Reading a nanobody interface on a MazF toxin

An arginine on a strand of the target, flanked by an isoleucine and a proline, marks the site studied here. The target is a MazF family toxin from a Limosilactobacillus toxin-antitoxin system, and the binder is a nanobody. Every structure and outcome here is a computed prediction, with no binding measurement behind it.

Target sequence: MSKEYYCQGDVLYFDFGALEGNEIGGIRPAVVLSTNAYNKHTQSLIVLPVTTRGTNFNCYVPLYGYKNVHGRVNTAQIYSFSTDRARSLPIDHLTFEDFRRIRLKTMENIL

Starting nanobody: EVQLVESGGGVVQPGGSLRLSCVASRILSDNDILAWYRQTPGNQRDWLATIAHGGFTLYADSVKGRFTVSRDNAKNTVYLQMNSLRPEDTALYYCRDDDDNYWGQGTLVTVSS

The two are predicted to dock like this:
């Protein structure tokens, strides 16, 4: 599966790879956090995984009302990966409000 | 906590078909994301197929068009229908809930003439 670039706020199935220990991995939805310019020029995405399980942590942001994606965005697990790990075309695109909330939560984990 | 038990493996000739089953210890729902993997000796597990919310399915290029993943929530079971099998499909096959860190025993598929 290939696409010249992906847009910020896109949600797609992404291969987070083989796991050791308690790492979140495998094939799951991912939110594209990185900008359109970054995505296009680097052939890489900065992504956050979506999970349907786990404990409700302060860093999780739930997603409601989307056609295809269900779950919570884990804003504490930031990955920079090649677009070669994408396993689908975008299945949803986040609303401005949801993306803003996710971006702010992600920044709170770093600042 | 979810336990998934794979079954249905066996010996089959090239070009043949097998249907693998994956039975969960809990009730499955349309919100569960379940995947099939396979592993040959000395290698990492390779992702093959995923079935997700609403019956959305994804396949690795190596099996696309030959393998079909499906789910029967009434039977708490996920299936992998494998057609046009080749010797390189010989492996230990695993079913997994990618949100869990559990790997079962797997079910062995051998494709040989």
């Amino acid at each position: 599966m290939s696409k010249e670039y992906y847009c910020q706020g896109d949600v797609l199935y992404f291969d987070f790879g083989a796991l050791e220990g308690n790492e979140i991995g495998g094939i799951r939805p991912a939110v594209v956090l990185s900008t359109n310019a970054y995505n296009k020029h680097t052939q890489s995405l900065i992504v956050l995984p979506v999970t349907t399980r786990g404990t409700n942590f302060n860093c999780y942001v739930p997603l409601y009302g989307y056609k295809n994606v269900h779950g919570r965005v884990n804003t504490a697990q930031i990955y920079s990966f090649s677009t070669d790990r994408a396993r689908s075309l975008p299945i949803d695109h986040l609303t401005f409000e949801d993306f803003r909330r996710i971006r702010l939560k992600t920044m709170e984990n770093i600042l | 906590e979810v336990q998934l038990v794979e079954s249905g493996g066996g010996v089959v000739q090239p070009g043949g078909s097998l249907r693998l089953s994956c039975v969960a210890s809990r009730i499955l729902s349309d919100n569960d994301i379940l995947a099939w993997y396979r592993q040959t000796p000395g290698n990492q597990r390779d992702w093959l197929a995923t079935i997700a919310h609403g019956g959305f399915t994804l396949y690795a290029d190596s099996v696309k068009g030959r393998f079909t993943v499906s789910r029967d929530n009434a039977k708490n079971t996920v299936y992998l229908q494998m057609n046009s099998l080749r010797p390189e499909d010989t492996a230990l096959y695993y079913c997994r809930d990618d949100d869990d860190n559990y790997w079962g025993q797997g079910t062995l598929v051998t494709v040989s003439s």

Numbering runs sequentially along each chain, without an antibody scheme. The arginine is target Arg28. At the start, the binder's CDR3 brings an acidic run, Asp97 to Asp100, toward it and toward a target loop carrying Thr52 and Arg53. Binder Ala52, Phe56 and Leu58 in CDR2 gather around target Tyr13, while framework Trp47 rests on target Ile27 and Arg87. Each trial mutates the binder and is compared with the incumbent, the best design so far.

Does Arg26→Ser in CDR1 improve recognition of the target?

Result: No, predicted recognition worsens. Binder Arg26 sits near the like charge of target Arg53, so removing it might seem helpful, yet the serine variant has no reliable pose. The contacts do not explain this, and the starting design remains the incumbent.

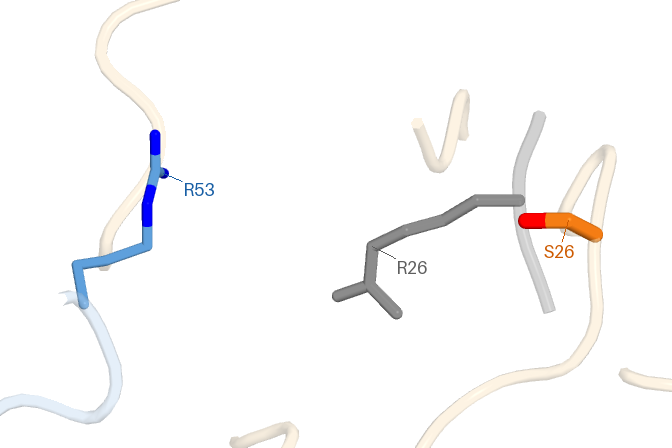
Arg26→Ser near target Arg53, with the old side chain gray, the new one orange and target residues blue, as in all the close-ups. Dashes in these pictures mark polar contacts in a single prediction; the text goes by what most predictions agree on, which may be fewer bonds.

What happens to binding with Asp99→Glu in CDR3?

Result: It is predicted to go up, and the mutation is carried forward. Glutamate keeps the aspartate's salt bridge to target Arg28 and its hydrogen bonds to Thr51 and Thr52. Binder Asn31 gains a backbone hydrogen bond to target Thr52, while binder Asp97 loses its bridge to Arg53. The extra methylene may let the acid reach the same partners more comfortably.

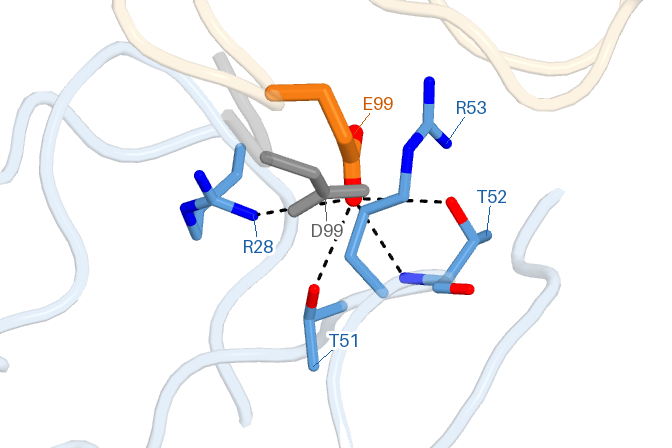
Asp99→Glu with target Arg28, Thr51, Thr52 and Arg53.

Should we expect Asp32→Gly with Ile33→Val, both in CDR1, to boost binding?

Result: No, expect a large decline. Asp32 forms a salt bridge with target Arg53, and Ile33 leans on target Arg28. The pair removes a charge and shortens a hydrophobic side chain, and the complex can no longer be modelled with confidence. Either mutation could be responsible, and neither is kept.

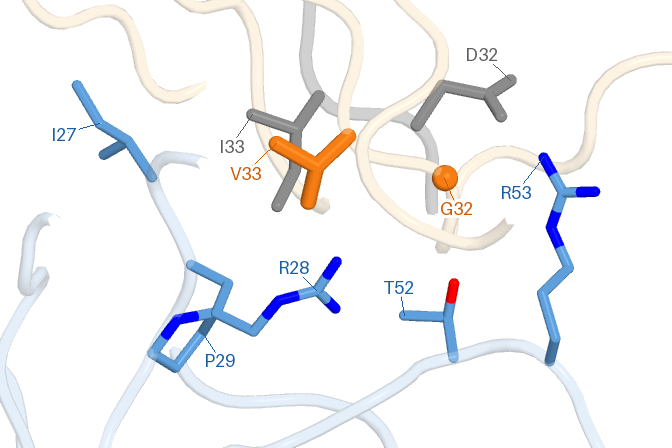
Asp32→Gly and Ile33→Val with target Arg28, Pro29 and Arg53.

Does the Glu99→Leu variant show enhanced affinity over the incumbent?

Result: No, predicted affinity is greatly diminished, and glutamate stays. No dependable pose emerges. Leucine is similar in size but can neither pair with target Arg28 nor accept hydrogen bonds from Thr51 and Thr52, which suggests that this spot needs the carboxylate.

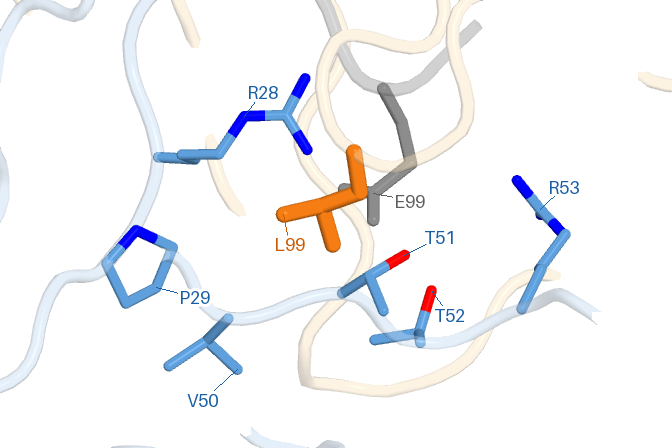
Glu99→Leu with target Arg28, Thr51, Thr52 and Arg53.

Does Phe56→Trp in CDR2 improve recognition?

Result: No, modelled recognition worsens, and the incumbent stands. Phenylalanine lies against target Tyr13 and Ile91, whereas the tryptophan variant's placement is uncertain. The larger indole may be too bulky for that space.

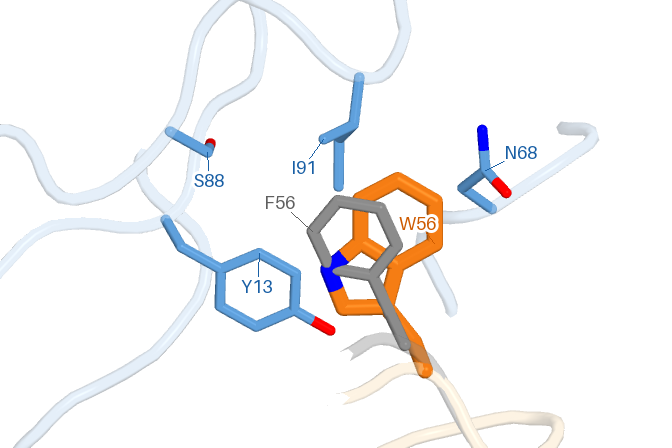
Phe56→Trp with target Tyr13, Asn68, Ser88 and Ile91.

What happens to binding with His53→Gln in CDR2?

Result: It likely goes up, by prediction, making this the incumbent. Histidine touches target Pro29 and His70 and makes a backbone hydrogen bond to Tyr13. Glutamine keeps that bond, leaves Pro29 and adds a hydrogen bond to the His70 backbone, which its flexible amide may reach more easily. Binder Ile33 shifts from target Arg28 to Tyr13 and Pro29, and the gain comes despite losing the Asp32 salt bridge and the Asn31 backbone bond.

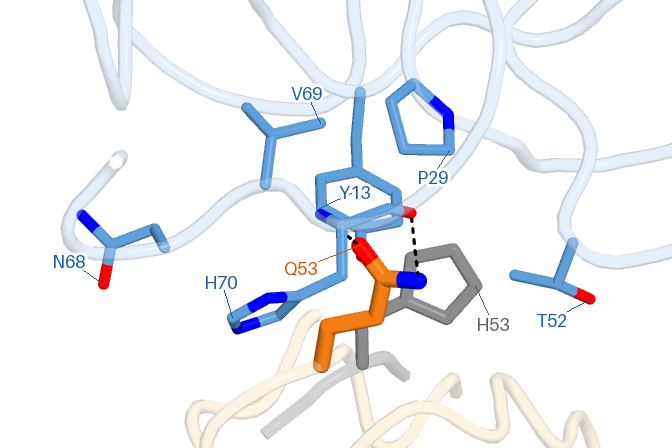
His53→Gln with target Tyr13, Pro29 and His70.

Should we expect Arg26→Phe in CDR1 with Leu58→Arg in CDR2 to boost binding?

Result: No, expect a steep decline, so both are dropped. Arg26 lies near target Arg53, Leu58 nestles against target Tyr13 and Ser88, and the variant finds no convincing pose. A new positive charge near target Arg87 could be unfavorable, but replacing binder Arg26 has already hurt once, and the effects cannot be separated.

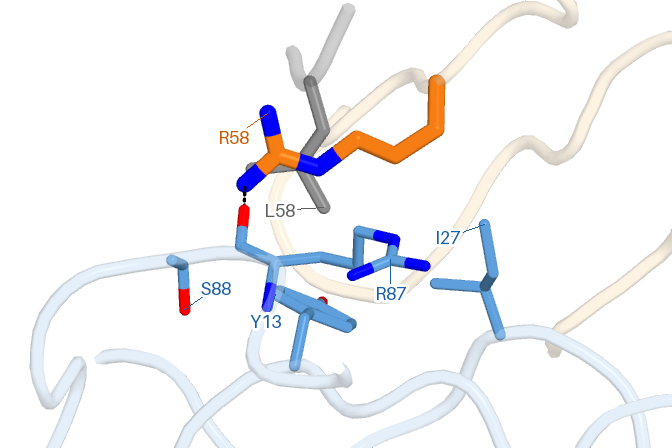
Leu58→Arg with target Tyr13, Ile27, Arg87 and Ser88.

Does the Ile33→Tyr variant show enhanced affinity?

Result: No, computed affinity is much diminished, and isoleucine stays. It fits against target Tyr13 and Pro29, while tyrosine leaves the docking unresolved. A long, rigid ring probably cannot use the space that suits a compact, branched side chain.

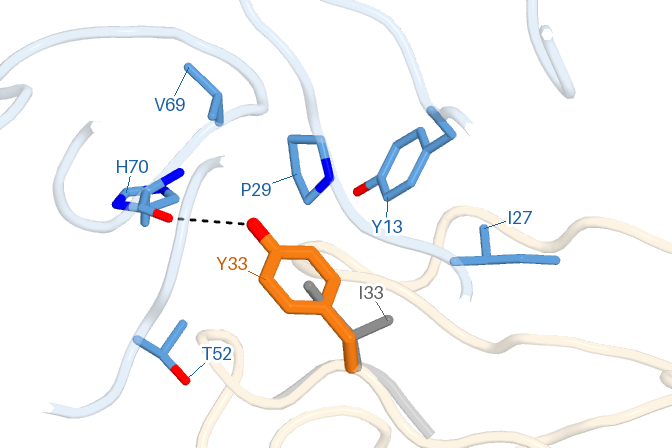
Ile33→Tyr with target Tyr13, Ile27 and Pro29.

Does Ile33→Leu improve recognition?

Result: No, predicted recognition worsens, leaving the incumbent in place. Leucine touches target Arg28 in place of Tyr13 and Pro29. The two side chains are isomers that branch at different carbons, so shape appears to matter here as well as hydrophobicity.

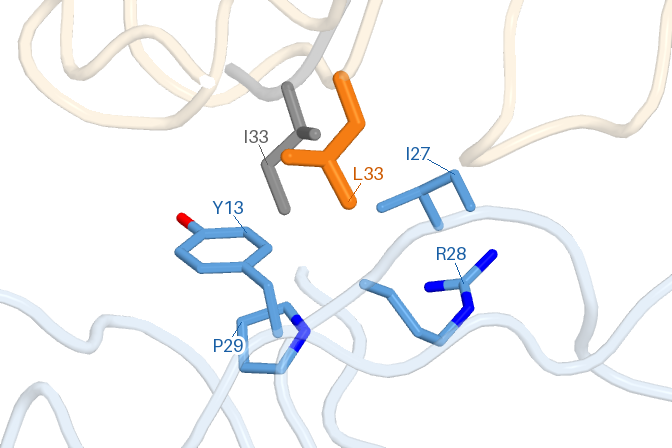
Ile33→Leu with target Tyr13, Arg28 and Pro29.

What happens to binding with Gly54→Phe in CDR2?

Result: It is predicted to rise, and the variant becomes the incumbent. Glycine makes no lasting contact with the target, but the new ring lies across target Asn68, Val69 and His70. Covering more of this loop probably outweighs the loss of contact between binder Ile33 and target Tyr13.

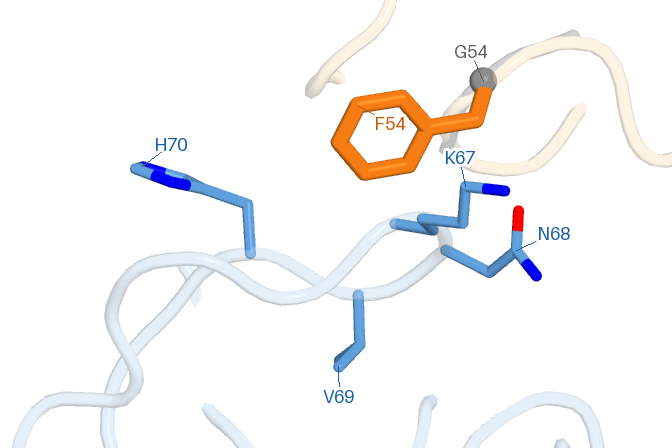
Gly54→Phe with target Lys67, Asn68, Val69 and His70.

Should we expect Phe56→Ile in CDR2 with Asp98→Glu in CDR3 to boost binding?

Result: Yes, a boost is expected, and both are kept. Ile56 meets target Asn68 and Ile91, as phenylalanine does in the incumbent. Glu98 retains contact with target Gly26 and a hydrogen bond to the Ile27 backbone, adding packing against Ile27 and a backbone hydrogen bond to Arg28. Binder Ile33 trades target Pro29 for Tyr13. The longer acid may fit this stretch better, but neither mutation can be credited alone.

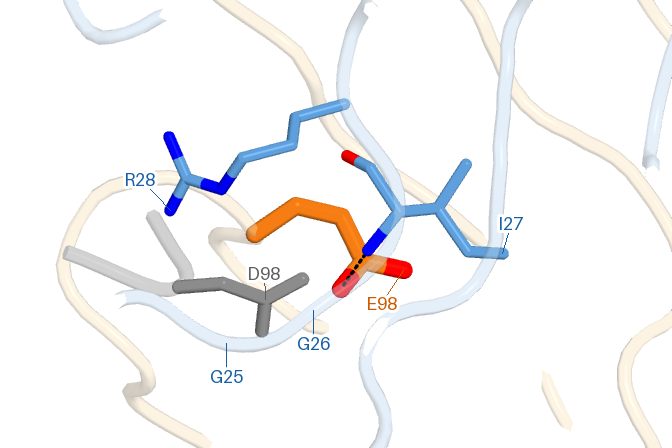
Asp98→Glu with target Gly25, Gly26, Ile27 and Arg28.

Does the Asp100→Tyr variant, in CDR3, show enhanced affinity?

Result: No, predicted affinity is comparable, so aspartate stays. Its salt bridge to target Arg53 disappears, and tyrosine finds no stable partner. Binder Glu99 picks up a bridge to Arg53 and binder Arg26 is no longer close to that charge, which may together offset the loss.

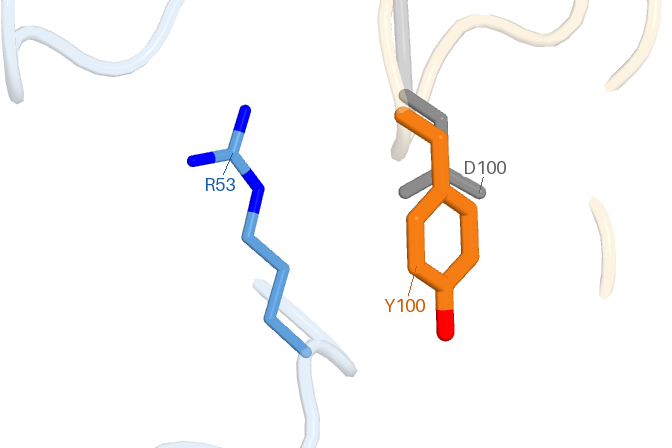
Asp100→Tyr with target Arg53.

Does Asn31→Arg in CDR1 improve recognition?

Result: No, modelled recognition is about the same, and the incumbent holds. Both side chains touch target His70, and arginine also hydrogen-bonds to it. The new bond may only repay the cost of shedding water and ordering a long side chain.

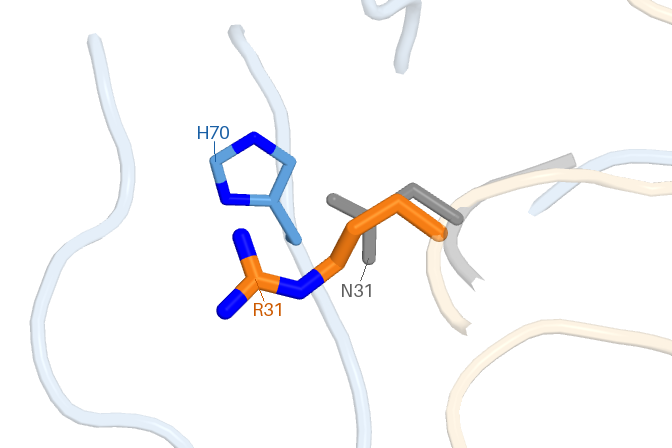
Asn31→Arg with target His70.

What happens to binding with Glu98→Arg?

Result: It is predicted to fall sharply, so glutamate stays. Arginine keeps the backbone hydrogen bond to target Arg28 but loses the contacts with Gly26 and Ile27, including the hydrogen bond to the Ile27 backbone. It instead presses its positive charge against Arg28, and repulsion probably compounds the loss.

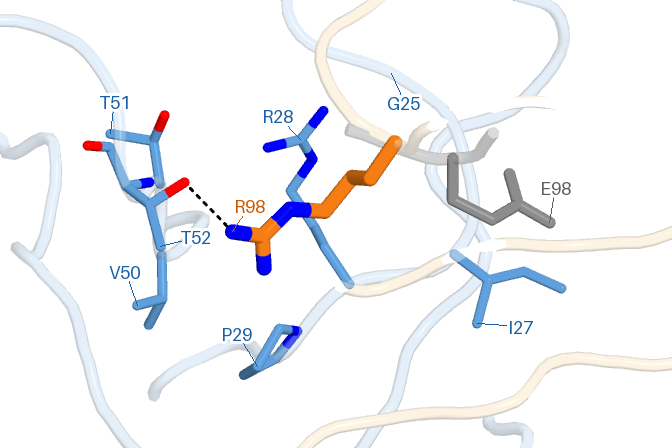
Glu98→Arg with target Gly25, Ile27 and Arg28.

Should we expect Phe54→Gly with Glu99→Asp to boost binding?

Result: No, expect a large drop, and neither is kept. Glycine gives up the ring's hold on target Asn68, Val69 and His70. Aspartate still pairs with target Arg28 and bonds to Thr51 and Thr52, but lacks glutamate's hydrogen bond to the Arg53 backbone. Each mutation undoes an earlier gain, so both may contribute.

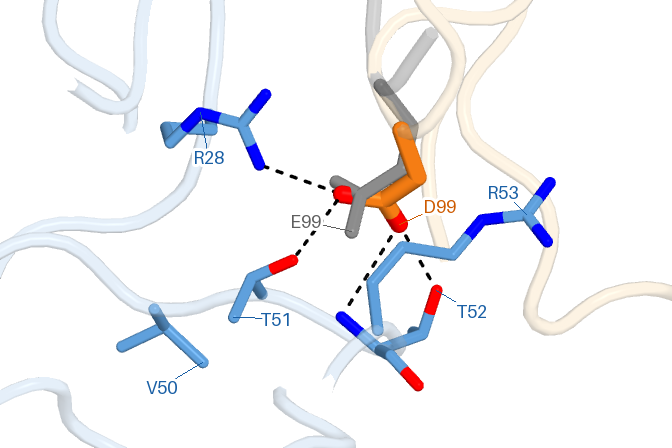
Glu99→Asp with target Arg28, Thr51, Thr52 and Arg53.

Does the variant with Ala52→Val in CDR2 and Glu99→Tyr show enhanced affinity?

Result: No, predicted affinity is far lower, with no trustworthy pose, and the incumbent remains. Valine adds bulk where alanine touches target Tyr13, and tyrosine removes the acid serving target Arg28, Thr51 and Thr52. Losing that acid could suffice, as the leucine trial suggests, so valine's own effect is unknown.

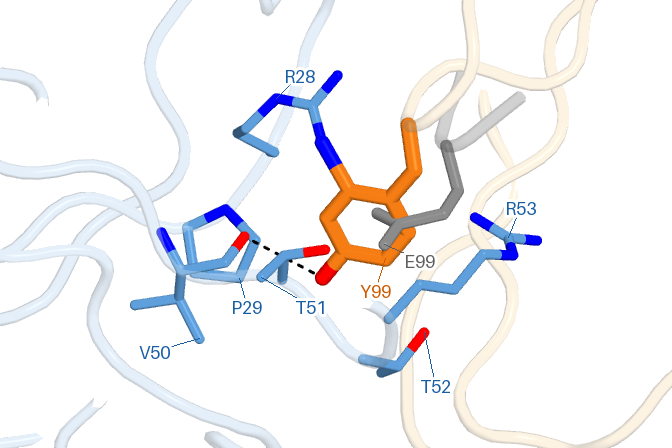
Glu99→Tyr with target Arg28, Thr51, Thr52 and Arg53.

Does Asn31→Leu in CDR1 with Arg96→Lys in CDR3 improve recognition?

Result: Yes, predicted recognition improves, and both are carried forward. Leucine takes over asparagine's contact with target His70, while binder Gln53 stops packing against that residue. Arg96 only grazes target Gly17 and Gly26, and lysine grazes just Gly26. A nonpolar side chain may suit the histidine ring, but the contacts change little and do not show which mutation helps.

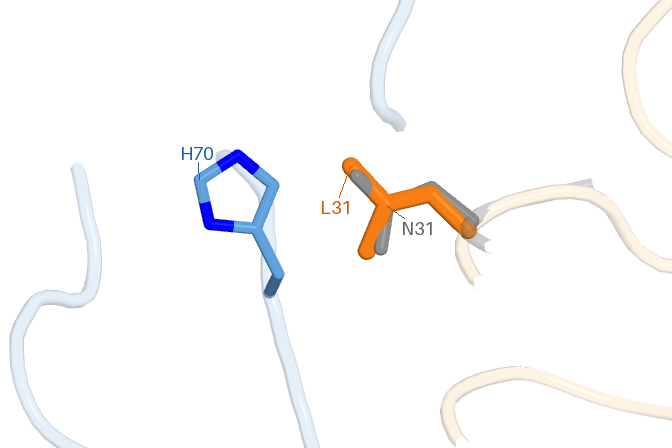
Asn31→Leu with target His70.

What happens to binding with Arg26→Val?

Result: It is predicted to go down a long way, so arginine stays. Valine removes the like charge near target Arg53 and makes no persistent contact. Elsewhere, binder Leu31 loses target His70, and binder Ala52 and Gln53 lose target Tyr13, though Ile56 gains it. Since serine also fares worse, Arg26 may support the binder's loop arrangement, but its own contacts do not show how.

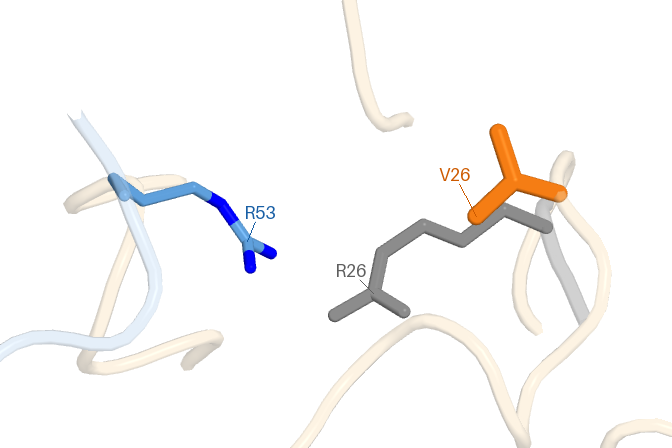
Arg26→Val with target Arg53.

Should we expect Leu58→Trp to boost binding?

Result: No, expect a large decline, and leucine is retained. Tryptophan keeps target Tyr13, exchanges Ser88 for Ile27 and Arg87, and hydrogen-bonds to the Arg87 backbone. However, binder Trp47 loses target Arg87, and binder Ile33 and Gln53 lose target Tyr13. The big ring seems to win its new contacts by shifting the binder off established ones.

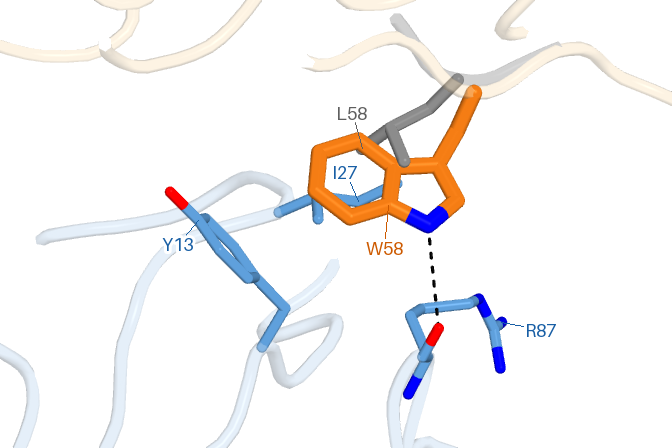
Leu58→Trp with target Tyr13, Ile27 and Arg87, the old binder laid onto the new pose.

The best design overall carries Asn31→Leu, His53→Gln, Gly54→Phe, Phe56→Ile, Arg96→Lys, Asp98→Glu and Asp99→Glu. It is predicted to bind far better than the starting nanobody, and its interface is modelled with confidence.

Final nanobody: EVQLVESGGGVVQPGGSLRLSCVASRILSDLDILAWYRQTPGNQRDWLATIAQFGITLYADSVKGRFTVSRDNAKNTVYLQMNSLRPEDTALYYCKDEEDNYWGQGTLVTVSS

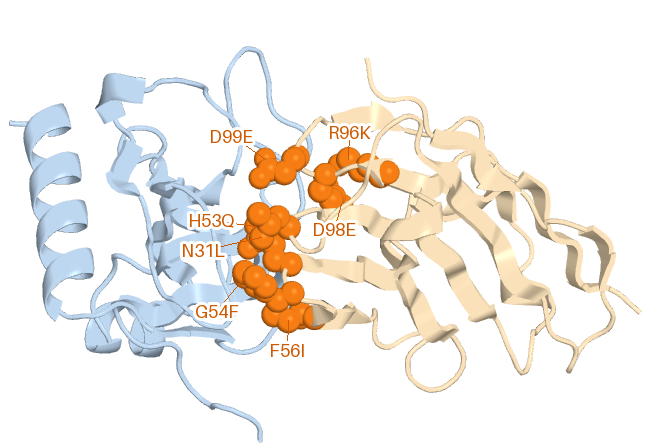
The whole final complex, with the target pale blue, the binder pale orange and side chains that differ from the start as orange spheres.

What does this target want from a binder? Around target Arg28, Thr51, Thr52 and Arg53, the predictions favor acids. Glutamate at binder position 99 has the clearest support, combining a salt bridge with hydrogen bonds to the threonines. Glu98 fits beside it along target Gly26 and Ile27, while the salt bridge from binder Asp100 appears replaceable.

Around target Tyr13, the predictions favor modest nonpolar side chains: isoleucine at binder positions 33 and 56 and leucine at 58, with Ala52 and framework Trp47 retained but never varied alone. The target loop from Lys67 to His70 is best served by Phe54 covering it and Gln53 bonding to its backbone. Binder Leu31 also rests there, though it was tested only together with Lys96.

The predictions disfavor losing the acid at binder position 99, a positive charge at 98, tyrosine or even leucine at 33, and tryptophan at 56 or 58. They also favor keeping binder Arg26, since every variant that replaces it fares worse despite the like charge nearby.